# Review of a minibinder against a Natrialbaceae thioredoxin

The starting design was a 79-residue, four-helix minibinder with no well-defined position on its target, a thiol-disulfide isomerase or thioredoxin from Natrialbaceae. All structures and outcomes here were computed, and none was measured experimentally.

Target sequence: MRNAALTRRGLVALAATTSLSGCLGLFSGIAGNNIPSSVPPDLRHESLGVVGEESMDLVTDADLTLVYFFATWCGPCEPQLESLHEVREEYDSETLAMRAISPEDEEGLVTDYWDDEGADWPAGIDPDSDVHDEFGVSVYPSIVIVDSDGDVRWHTSGNTGADDITDAIDAELE

Starting binder: GAREIFDRYLEVAETEDFNDDEKNAFAAAFADELRRHVEAHGELSEKKFRMIAMAFLDLAFANTPEQFERAKRFIYKLL

Folding the sequences together gives this model.
């Protein structure tokens, strides 16, 4: 018996007839972070000319470090970054360091994106997934907050509002 | 292969105006077909499969032509 390949008309009909909640379970099975309880406290990554220096630490001497995982093609990442600008304004750099990591391999694309968004914290690319593997991240947007010892204190996936993020940070700061 | 599967779904994504429920079903259909192909032929790693499936979901929901083209380009680089 031959496996039928879907035609364009078949794909349209499938989408129209399966619109209820039947496919969300499949995405749950292929999407999901596996974030560990801690990351290496000396973890560094190249800051490939997006903001400031040639390399950046992903666990810092600040009270907390927020690592934002994004992609320039990710629609929900746009409002997430807007919320992160609000978060940046609430804490000084000794309290909260912020970092951003993209899985993309086009440095110029990420650099232009980050410049256009006006973010003043370091970003880098991770096409080999070294950082993604340490943090257990495969969903965008994602946020992981670690303390200065590399212990994961909080994380979220999907667009998360600024108030929820600052509430989580404040709880960890006491 | 995996590229031919993506090409077929991409053609539909470029021509159809789906509502949100239809976009979810469409992206799930792509992920399901790609999963079956990978299981049969071993063409992509599990990590690449997940990255492609997530990028295709965002492609289907793209708000701007720029987001659509970026997702498309990302997927092609992994295939």
């Amino acid at each position: 018996m031959r496996n039928a390949a879907l035609t364009r008309r078949g794909l349209v009909a499938l989408a129209a007839t399966t619109s209820l909640s039947g496919c969300l379970g499949l995405f749950s099975g292929i999407a999901g972070n596996n974030i560990p309880s801690s990351v290496p406290p000396d973890l560094r990554h190249e800051s490939l000319g997006v903001v400031g220096e040639e390399s950046m630490d992903l666990v810092t001497d600040a009270d907390l470090t927020l690592v934002y995982f994004f992609a320039t093609w990710c629609g929900p990442c746009e409002p997430q970054l807007e919320s992160l600008h609000e978060v940046r304004e609430e804490y000084d750099s000794e309290t909260l360091a912020m970092r951003a990591i993209s899985p993309e391999d086009e440095e110029g694309l990420v650099t232009d994106y980050w410049d256009d968004e006006g973010a003043d914290w370091p970003a880098g690319i991770d096409p080999d997934s070294d950082v993604h593997d340490e943090f257990g991240v495969s969903v965008y947007p994602s946020i992981v907050i670690v303390d200065s010892d590399g212990d994961v204190r909080w994380h979220t996936s999907g667009n998360t509002g600024a108030d929820d993020i600052t509430d989580a940070i404040d709880a960890e700061l006491e | 292969g995996a590229r031919e599967i993506f090409d077929r779904y991409l053609e539909v994504a470029e021509t159809e105006d789906f509502n949100d429920d239809e976009k979810n079903a469409f992206a799930a259909a792509f992920a399901d077909e790609l999963r079956r192909h990978v299981e049969a032929h071993g063409e992509l790693s599990e990590k690449k499969f997940r990255m492609i499936a997530m990028a295709f979901l965002d492609l289907a929901f793209a708000n701007t032509p720029e987001q659509f083209e970026r997702a498309k380009r990302f997927i092609y680089k992994l295939l």

Each trial edited the current lead, initially the starting binder.

## Trial 1: Y9->W/L57->V/Q67->Y

Binder residues Y9, L57 and Q67, in helices 1, 3 and 4, had no assignable contacts. With these edits introduced, predicted affinity held about steady. Placement remained uncertain, and the current lead stayed.

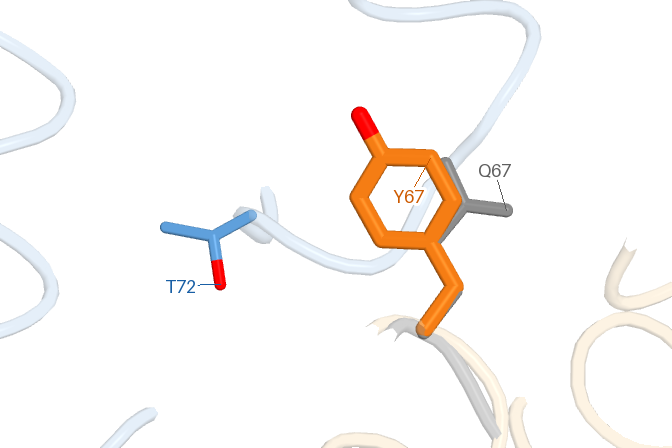
Q67->Y near target T72, with the old binder overlaid on the new pose, the old side chain gray, the new orange and target residues blue. The close-ups each come from a single predicted structure, whose polar contacts are dashed; the text counts only contacts that most of the models share.

## Trial 2: R8->K/M54->I

These edits preserved a positive charge in helix 1 and a hydrophobic side chain in helix 3. Swapped into the current lead, they did not appreciably alter modelled binding. No definite interface emerged, and neither was kept.

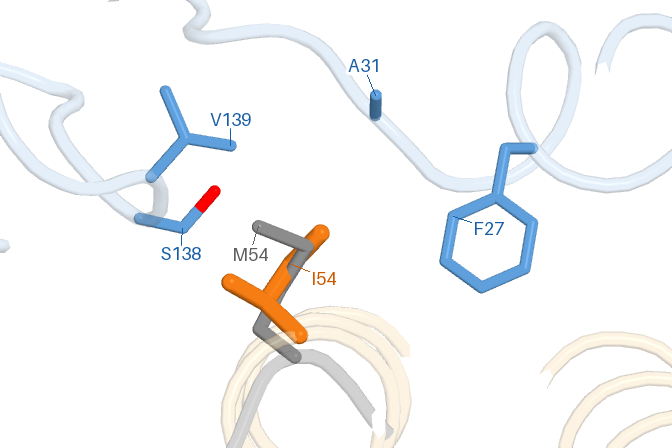
M54->I with target F27, A31, S138 and V139.

## Trial 3: A25->V/R35->L/F74->S

Helix 2 became more hydrophobic at A25 and R35, while helix 4 exchanged the F74 ring for a small hydroxyl group. When these edits were made, predicted binding went down, and they were dropped. There were no reliable contacts to explain the decline.

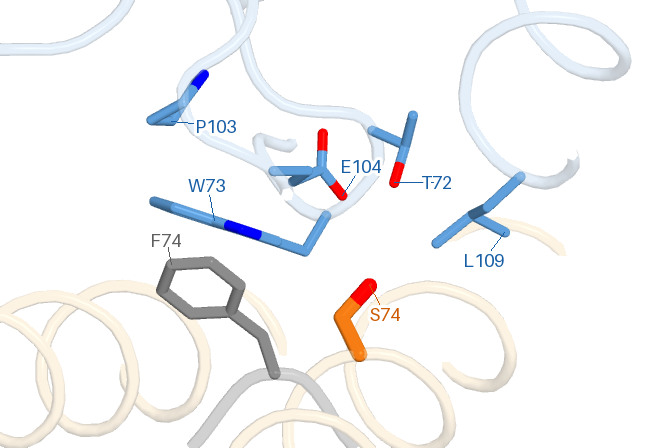
F74->S with target W73, P103 and E104.

## Trial 4: R50->K/A55->L

Both edits lay in helix 3, one retaining a positive charge and the other adding bulk. Computed binding strength seemed lower than for the current lead, which stayed. Without a dependable pose, the cause remained unclear.

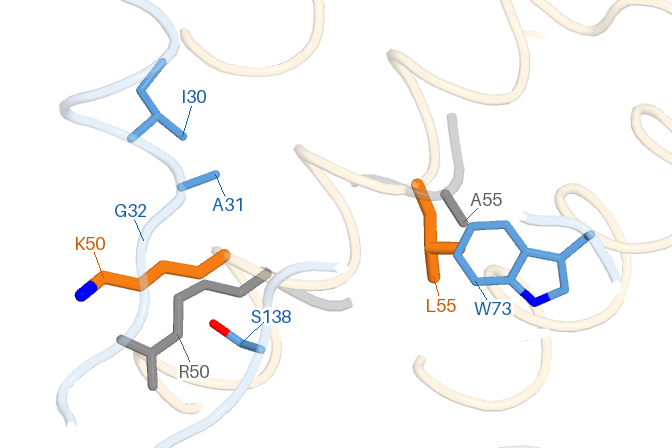
R50->K/A55->L with target I30, G32, W73 and S138.

## Trial 5: R8->K/K47->V/L57->F

R8->K returned in helix 1, while helix 3 lost a charge and gained an aromatic ring. With this set introduced, expected affinity was essentially unchanged. The binder still had no settled position, and the edits were discarded.

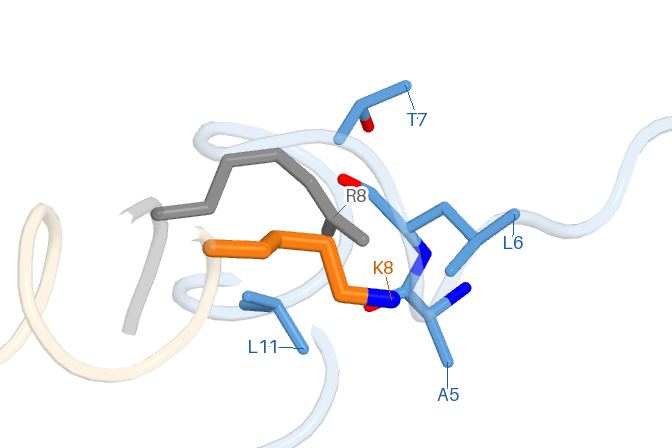
R8->K with target A5, L6, T7 and L11.

## Trial 6: L57->M/R70->E

This pair placed a more flexible side chain in helix 3 and reversed a charge in helix 4. Applied to the current lead, it impaired predicted binding and was dropped. The uncertain placement offered no explanation.

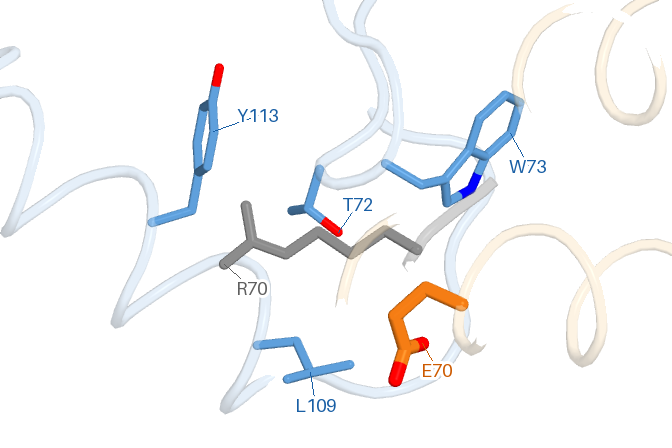
R70->E with target T72, W73, L109 and Y113.

## Trial 7: F18->H/D32->I

The binder's loop residue F18 became more polar, and acidic D32 in helix 2 became hydrophobic. After these edits, modelled binding stayed roughly where it was. The interface remained undefined, and neither edit was retained.

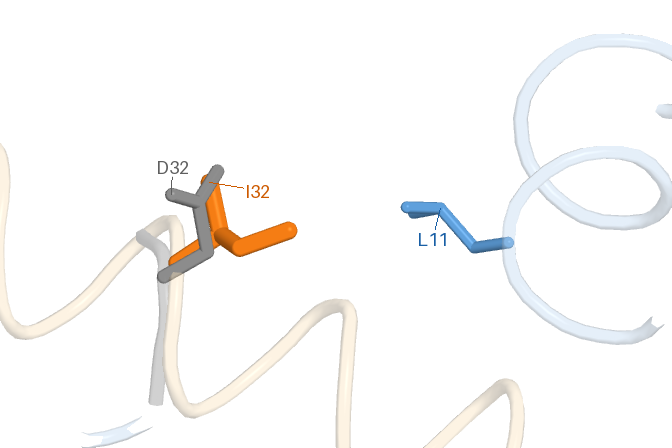
D32->I near target L11, with the old binder overlaid on the new pose.

## Trial 8: D58->H/A71->F/R73->K

Helix 3 lost an acid, while helix 4 gained a ring and exchanged one basic residue for another. Predicted binding strength appeared about level with the current lead, which stayed. No trustworthy contacts emerged.

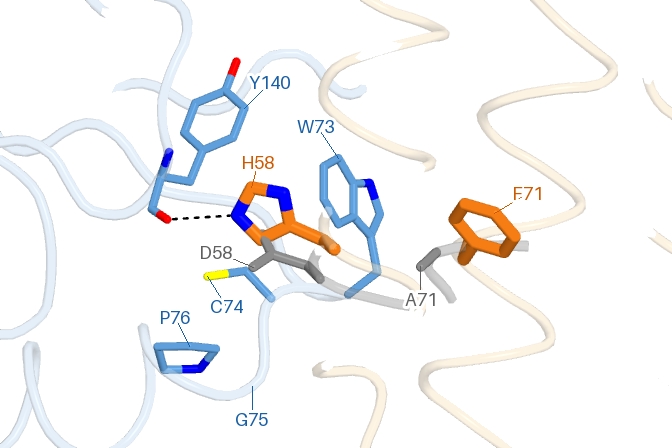
D58->H/A71->F with target W73, C74, G75, P76 and Y140.

## Trial 9: E16->Q/R50->N/R73->H

Charged binder residues in a loop, helix 3 and helix 4, all without established partners, became largely neutral polar ones. With these edits introduced, predicted affinity rose sharply, and the variant became the current lead.

The binder now had a defined position. Its N50 packed against and hydrogen-bonded to target S138, its H73 did the same with target E106, and its Q16 grazed target R8. The shorter polar side chains may have fitted where arginines could not, although no edit was tested alone.

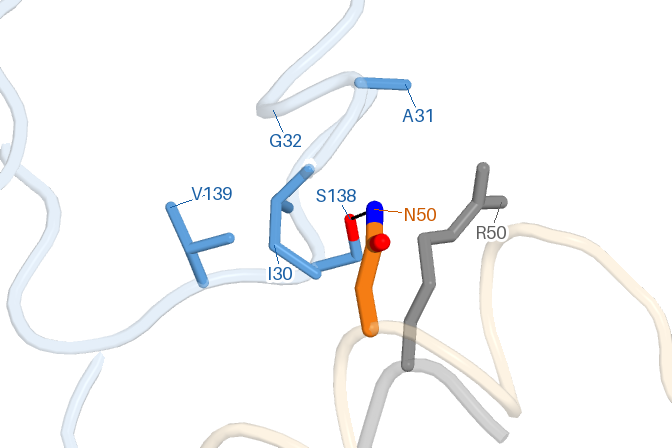
R50->N with target I30, A31, G32, S138 and V139.

## Trial 10: A27->L/N50->L/L57->Y

Binder A27 in helix 2 had no persistent contact. In helix 3, N50 hydrogen-bonded to target S138, and L57 rested against target C23 and F27. Swapped into the current lead, the edits severely impaired modelled binding and were rejected.

The defined pose disappeared. Leucine could not supply asparagine's side-chain hydrogen bond, a plausible cause, though added bulk at the other positions may also have interfered.

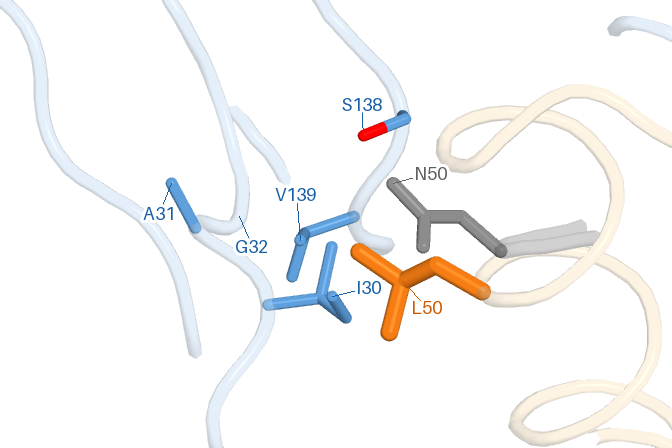
N50->L with target I30, A31, G32, S138 and V139.

## Trial 11: Q67->N/F74->Q

In helix 4, binder Q67 lay against target W73 and hydrogen-bonded to its backbone, while binder F74 covered target W73, P103 and E104. When both were replaced, predicted binding dropped steeply, so the current lead stayed.

The variant could not be placed reliably. The shorter asparagine may have fallen short of the backbone, and glutamine probably replaced aromatic packing against tryptophan and proline poorly.

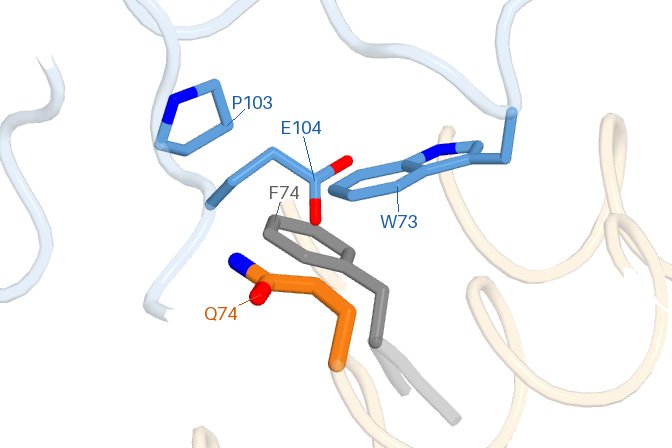
F74->Q with target W73, P103 and E104.

## Trial 12: M51->R/R70->K

Binder M51 in helix 3 nestled against target H132, S138 and Y140, and binder R70 in helix 4 lay along target T72 and L109. Computed binding strength for the variant seemed far lower than for the current lead, and it was discarded.

Placement again became uncertain. Arginine may have been too long or too costly to bury at position 51, or lysine may have lacked the broad packing surface of arginine at 70.

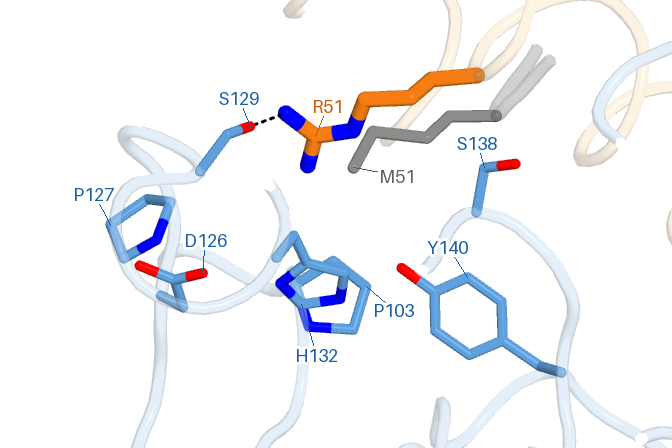
M51->R with target S129, H132, S138 and Y140.

## Trial 13: N24->F/D58->N

Binder N24 in helix 2 brushed target L20 and C23. Binder D58 in helix 3 met target W73 and C74 and hydrogen-bonded to the target's G75 backbone. With both edits introduced, predicted affinity rose, giving a new current lead.

Binder N58 preserved aspartate's contacts, F24 only skimmed target L24, and binder A28 gained packing against target F27. A neutral amide may have kept the hydrogen bond at a lower cost of shedding water, or the ring may have helped seat helix 2. Their contributions were not separated.

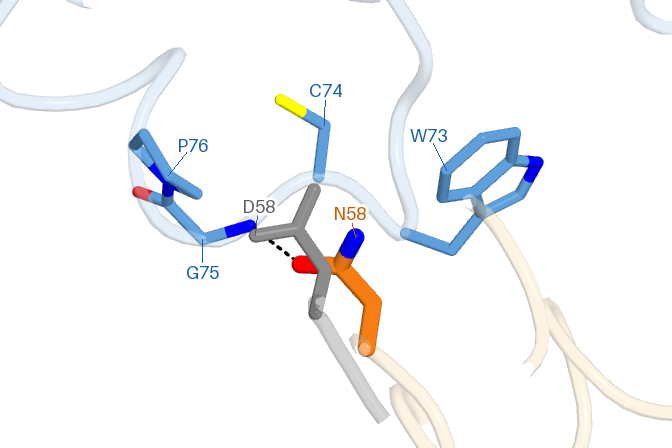
D58->N with target W73, C74, G75 and P76.

## Trial 14: A25->E/E46->K

Binder A25 in helix 2 sat against target A15, and binder E46 in helix 3 lightly touched target A31. Placed in the current lead, the edits weakened expected binding and were dropped.

Binder E25 made only glancing contact with target L11, A15 and L20, while binder K46 found no lasting partner. A carboxylate probably suited that nonpolar patch poorly. Size may also have mattered, since A25->V had accompanied a predicted decline, though neither substitution was isolated.

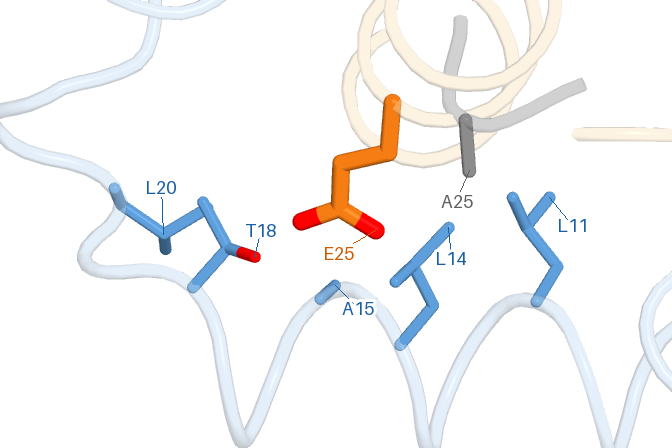
A25->E with target L11, L14, A15, T18 and L20.

## Trial 15: F26->L/K47->R/M51->Q

Binder F26 in helix 2 grazed target L11. In helix 3, K47 hydrogen-bonded to target S129, formed a salt bridge with target D133 and touched target S138, while M51 met target H132, S138 and Y140. When these edits were made, predicted binding went up greatly, and all were kept.

Binder L26 now packed against target L11. Binder R47 retained lysine's interactions and added packing against target S129 and D133. Binder Q51 left target H132 but stayed against S138 and Y140, hydrogen-bonding to the latter. Binder A28 shifted from target F27 to target L26.

Leucine may have fitted more closely, and arginine offered a broader charged group. Glutamine plausibly supplied a polar partner without the charge and length of the arginine tried at 51. The gain belonged to the combination.

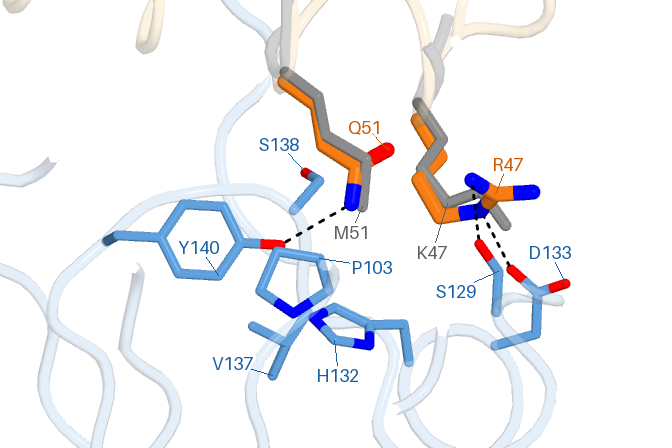
K47->R/M51->Q with target S129, H132, D133, S138 and Y140.

## The final design

The best design came from trial 15 and carried E16->Q/N24->F/F26->L/K47->R/R50->N/M51->Q/D58->N/R73->H. It had a confidently modelled interface and far stronger predicted binding than the start.

Final binder: GAREIFDRYLEVAETQDFNDDEKFALAAAFADELRRHVEAHGELSERKFNQIAMAFLNLAFANTPEQFERAKHFIYKLL

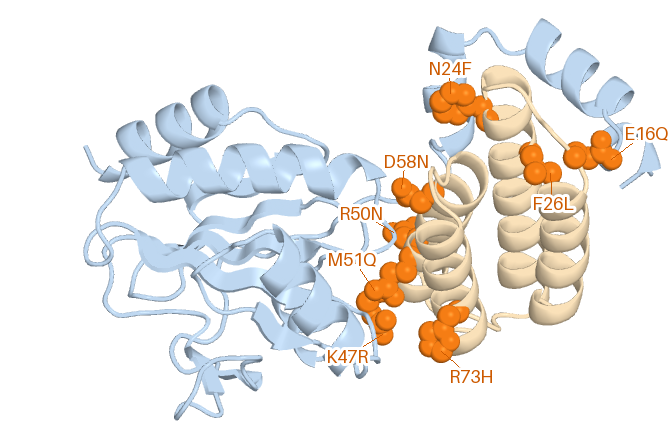
The final complex, with the target pale blue, the binder pale orange and side chains that differ from the start as orange spheres.

## What this target wants from a binder

The predictions favored a polar core on binder helix 3. Arginine at 47 paired with target D133 and S129. Neutral amides supplied hydrogen bonds from position 50 to target S138 and the G32 backbone, from 51 to target Y140, and from 58 to the target's G75 backbone.

Around that core, they favored nonpolar packing. Binder A55, A71 and aromatic F74 gathered around target W73, alongside binder R70. Binder M54 met target V139 and Y140, and binder L57 met target F27. On helix 2, F24, small A25 and L26 lay against target C23, L14 and L11, respectively. Elsewhere, binder H73 ended up hydrogen-bonded to target D105, and the unedited binder E22 formed a salt bridge with target R8.

The predictions disfavored sets that removed the amide at binder position 50 or the ring at 74, shortened Q67, replaced R70, enlarged A25, or introduced leucine at 27, arginine at 51 or tyrosine at 57. Every trial combined edits, so these individual preferences remain inferences.